A Minibinder Against Bacterial Single-Stranded DNA-Binding Protein

The target is a bacterial single-stranded DNA-binding protein, which coats exposed DNA during replication and repair.

Target sequence: MMGVNKVILIGNLGRDPEMRYTPDRVAVCNFSLATGERRKDPSGNWVDHTEWHRIVTFNKTAEFCNSYLKKGRQVYVEGKIRTNKWQDKEGRDRYTTEIVANTIQFVGTKETANAATDAPVQTQAAAGNEVLESLQSADSLEEPSPVETSFDEDDIPF

The starting binder has 88 residues: SRLTLVAVRTLRLDANPVRAVAQLRRAIEADPRFRVVGSMVERDGDEYEVSAFWENLRTGRVSKASGRIPVSASGPRPVRFRIYRVEQ

The site has three parts. Binder strand 2 pairs with the target strand around I104 to G108. Beside it, binder side chains meet the target helix bearing K60, F64 and Y68. The target's acidic tail, ending in I156, P157 and F158, lies against several binder strands and helix 1.

Each mutant is compared with the parent, the best design so far. All structures, and all gains, losses and ties described here, are computed estimates rather than measurements.

Mutant 1. V6I, A27I and V37P together are predicted to impair binding. The larger I6 in strand 1 and I27 in helix 1 reach target I156 and F158, respectively. P37 in strand 2 keeps valine's contact with target K60 and adds T61 and a backbone hydrogen bond to I104. These gains do not explain the decline, although proline may strain the strand. The starting design remains the parent.

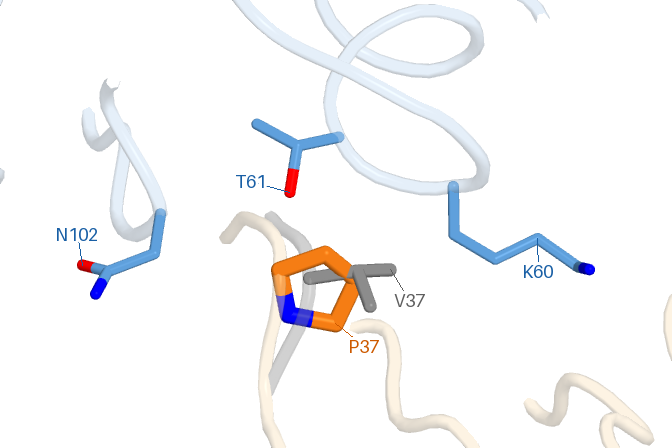
V37P near target K60, T61 and N102, with the old side chain in gray, the new one in orange and target residues in blue. These views use one predicted model apiece and draw its polar contacts as dashes; the description keeps to bonds found in a majority of the models.

Mutant 2. With V6L, V21S and M40Y, predicted affinity is about unchanged. L6 rests on target V147, which valine only grazed, while S21 in helix 1 loses a marginal contact with Q105. In strand 2, Y40 keeps target F106 but exchanges F64 for Y68. The binder shifts, and its E49 loses a salt bridge to target K110. Gains and losses may cancel, and the parent stays.

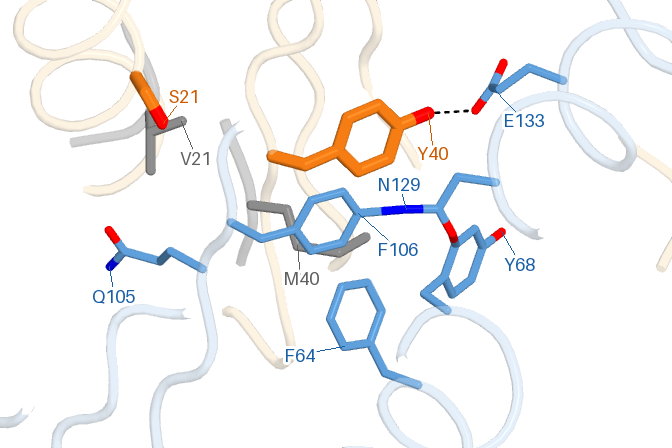
M40Y and V21S with target F64, Y68, Q105 and F106.

Mutant 3. R9K, M40T and I83P make the modelled interaction much weaker. In the parent, R9 in strand 1 forms a salt bridge with target E153 and both packs against F158 and hydrogen-bonds to its backbone. M40 covers target F64 and F106, and I83 in strand 5 meets F158. The mutant cannot be placed reliably, so its contacts are unknown. Disturbing both hydrophobic regions at once may be too costly, and it is discarded.

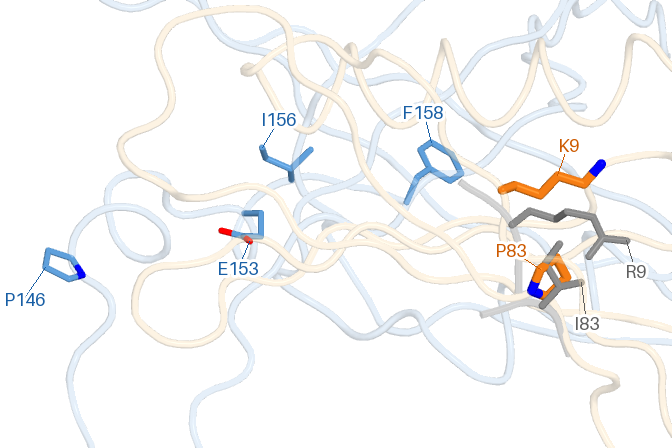
R9K and I83P with target E153, I156 and F158.

Mutant 4. Combining V6I, V18F and E29R strengthens the modelled interaction. I6 now lies against target D152, and two previously unengaged positions in helix 1 join the interface. F18 lays its ring on target V107, and R29 hydrogen-bonds to T103, while nearby binder R25 gains a bond to Q105. Since V6I also appeared in the weaker mutant 1, the helix substitutions are the likelier cause, though neither is isolated. All three are carried forward.

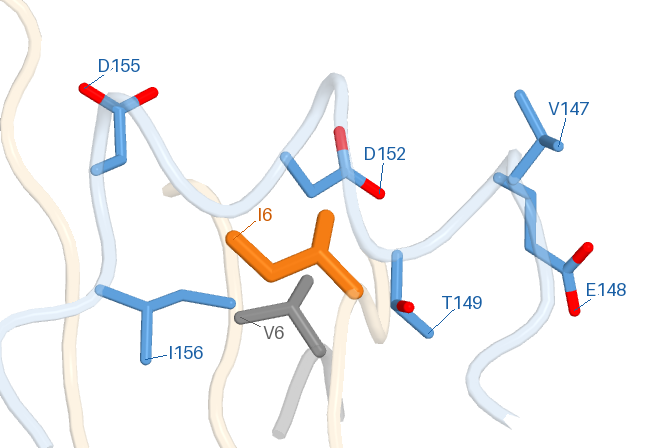
V6I among target V147, E148, D152 and I156.

Mutant 5. V41I alone leaves the score essentially level. Either residue at this strand 2 position makes backbone hydrogen bonds to target F106 and G108, which need no particular side chain. Binder R25 loses its bond to target Q105 as the pose moves, and the substitution is not kept.

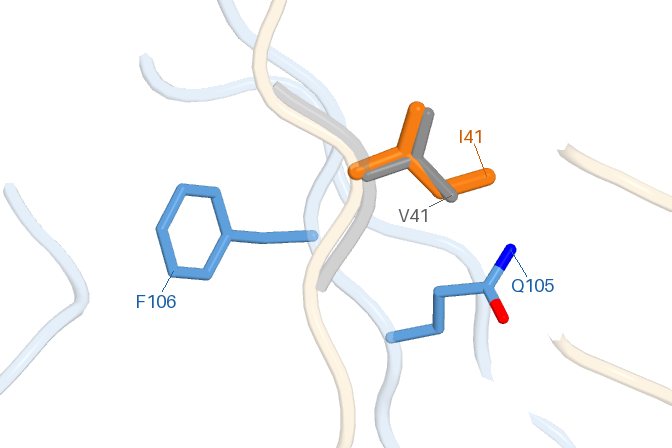
V41I beside target Q105 and F106.

Mutant 6. I83V has little effect on predicted affinity. The shorter side chain holds target F158 but releases I156. Binder I6 picks up target I156 and binder W54 reaches F158, suggesting that neighbors can compensate for a small loss here. The parent keeps I83.

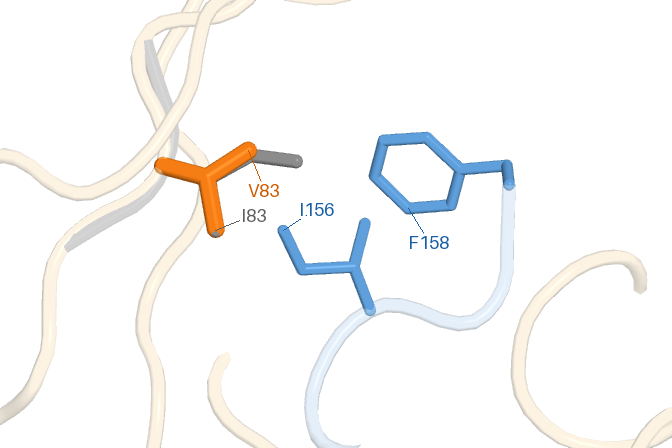
I83V beside target I156 and F158.

Mutant 7. Predicted affinity falls sharply with D31V, R43L, E55Q and V62L. V31, in a loop, packs against target P157, and L43 preserves strand 2's backbone bonds to G108 and K110. Q55 in strand 3 still touches target K60 but lacks the complementary negative charge, and L62 in strand 4 loses K60 altogether. Binder R9 also loses its salt bridge to target E153. A poorer fit around K60 is one possible cause, and none of the four is retained.

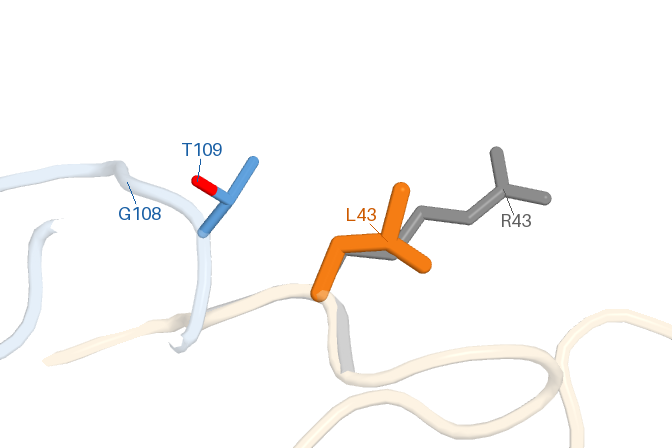
R43L beside target G108 and T109.

Mutant 8. The set F18D, R33N, I69V and R82E is inferior by the score. D18 gives up phenylalanine's packing on target V107. In the loop before strand 2, N33 makes none of arginine's hydrogen bonds to the backbone of target E153, D154 and I156. Positions 69 and 82 have no lasting target contact before or after. The lost contacts, and a more negative charge facing an acidic tail, plausibly account for the result. The parent stands.

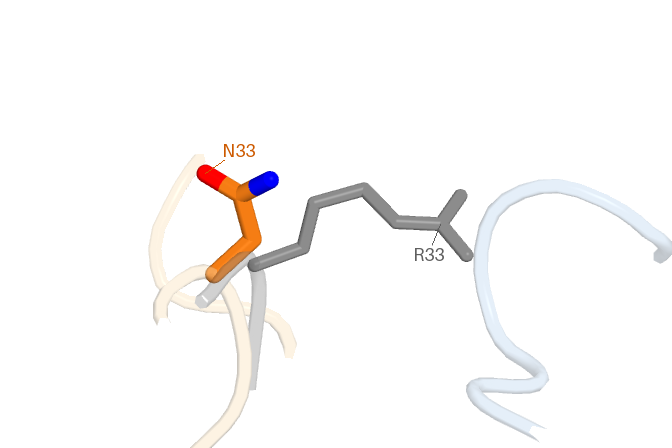
R33N, with no target residue close enough to be drawn.

Mutant 9. L5F, G38L and F81L are predicted to improve binding. G38 in strand 2 only brushed the target, whereas leucine packs against its Y68 and I104. L81 in strand 5 meets target F158, which the bulkier phenylalanine did not steadily reach. Position 5 stays out of contact. Either leucine may help by burying hydrophobic surface, and this mutant becomes the parent.

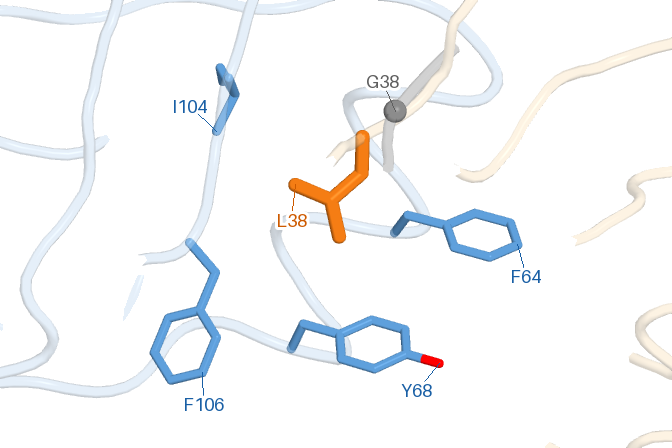
G38L among target F64, Y68, I104 and F106.

Mutant 10. Under R2K, L3F, E55L and V62A, the modelled interaction gets far weaker. In strand 1, K2 stays clear of the target and F3 just grazes Y68. L55 touches target K60 without offering a charge partner. V62 had packed against target K60 and F64, but alanine scarcely reaches F64. As in mutant 7, changing positions 55 and 62 together accompanies a large loss, though their separate roles are unresolved. The parent is unchanged.

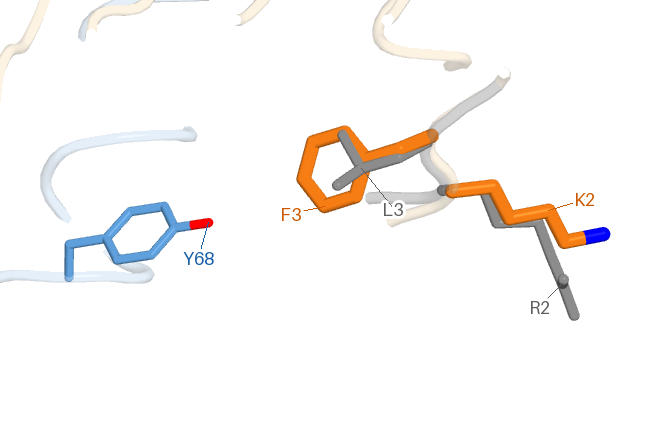
L3F and R2K, with target Y68.

Mutant 11. R9K, I28T, R29L and F34W lower predicted affinity. K9 still touches target F158 but loses arginine's hydrogen bond to its backbone and the packing on I156. L29 cannot replace the hydrogen bonds to target N102 and T103. T28 in helix 1 keeps target P157, and W34 in strand 2 adds D154 to phenylalanine's contacts with D155 through P157. The extra packing apparently cannot offset the lost polar contacts, and the mutant is set aside.

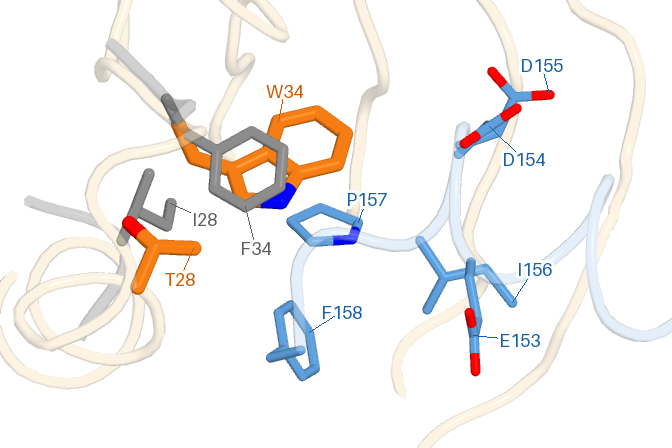
F34W and I28T along target E153 to F158.

Mutant 12. F34R, D44M, L81H and Y84F are predicted to impair binding severely. R34 hydrogen-bonds to the backbone of target I156 and keeps P157, but no longer packs against D155 or I156. H81 puts a more polar ring against target F158. M44 touches target K110 as aspartate did, without the opposite charge, and position 84 remains out of contact. The tail's last residues may need nonpolar partners despite their acidic neighbors. The parent stays.

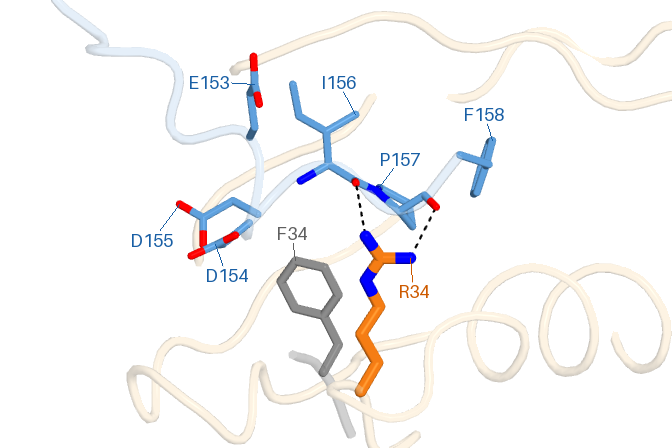
F34R along target E153 to F158.

Mutant 13. With Q88I alone, predicted affinity rises. The binder's terminal glutamine made only glancing contact with target F64, whereas isoleucine packs against it. Elsewhere, binder S39 regains a hydrogen bond to target Q105, and binder L24 loses F158. The gain belongs to this one substitution, probably because a nonpolar side chain suits the aromatic ring. It is carried forward.

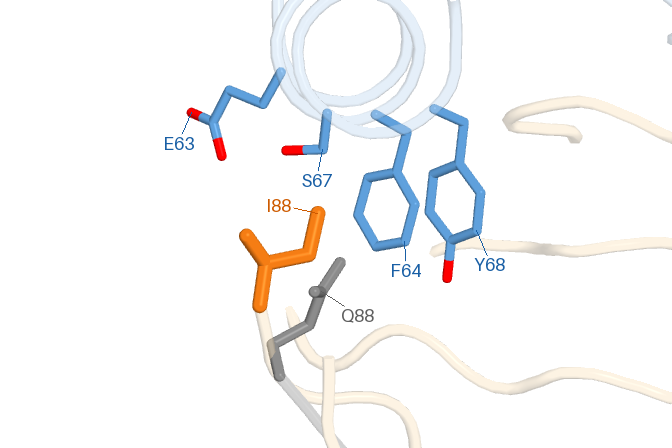
Q88I near target E63, F64, S67 and Y68.

Mutant 14. The combination R33M, R43I, D44P and I88F is far inferior by the score. It yields no dependable pose, so only the parent's contacts can guide interpretation. Methionine cannot make R33's side-chain hydrogen bond to the backbone of target D154. Proline at 44 could distort the end of strand 2, where R43 pairs with target G108 and K110, and F88 may fit F64 differently. None is adopted.

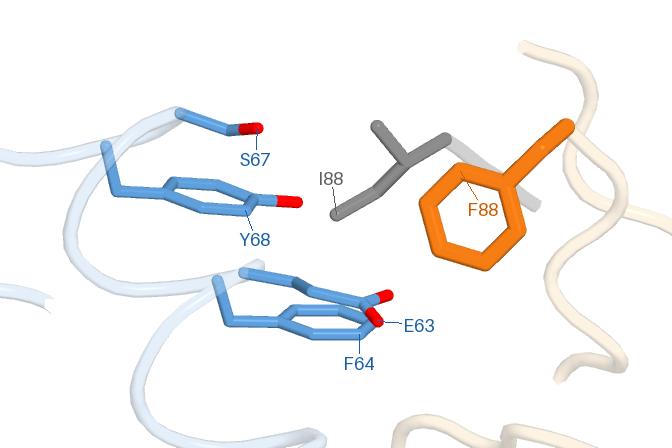
I88F, laid onto the parent's pose, near target E63, F64, S67 and Y68.

Mutant 15. L3I, V21A, V41I and A52V make the modelled interaction stronger. I41 keeps its backbone bonds and now packs against target Q105, which position 21 only skims before and after. I3 and V52, in strands 1 and 3, make no steady target contact, yet binder L24, I28 and A65 all gain packing on target F158. V41I was neutral in an earlier parent, so the benefit may depend on context or on subtle repacking within the binder. All four are kept.

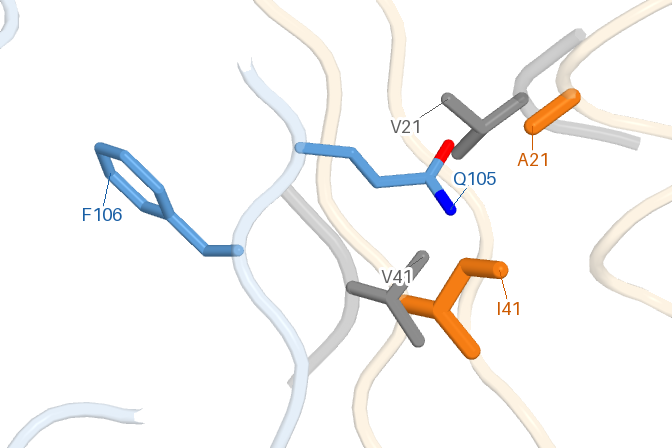
V41I and V21A beside target Q105 and F106.

Mutant 15 is the best design overall, with a confidently modelled interface and a predicted affinity far above that of the start. It combines the substitutions of mutants 4, 9, 13 and 15.

Final sequence: SRITFIAVRTLRLDANPFRAAAQLRRAIRADPRFRVVLSMIERDGDEYEVSVFWENLRTGRVSKASGRIPVSASGPRPVRLRIYRVEI

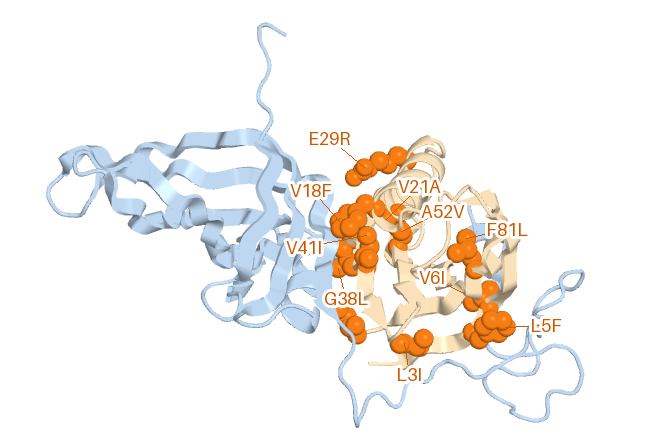
The final complex, with the target in pale blue, the binder in pale orange and side chains that differ from the start as orange spheres.

The predictions favor a binder whose strand 2 pairs with target I104 through K110 using the backbones of residues 39, 41 and 43. Along this stretch, they favor an aromatic F18 on target V107, hydrogen-bond donors R25 and R29 near N102 to Q105, and acidic E42 and E49 opposite R73 and K110. Target F64 and its aromatic neighbors suit nonpolar side chains such as binder L38, F53, V62 and I88, the last having the most direct support.

For the target's tail, the predictions favor a hydrophobic pocket around I156 to F158, lined by binder L11, L24, I28, F34, W54 and I83, with R9 and R61 meeting the nearby acids. They argue against polar residues in that pocket, replacing R9, R29 or R33, changing E55 and V62 together near target K60, and placing proline in strands. Each of these cautions rests on substitutions made in groups.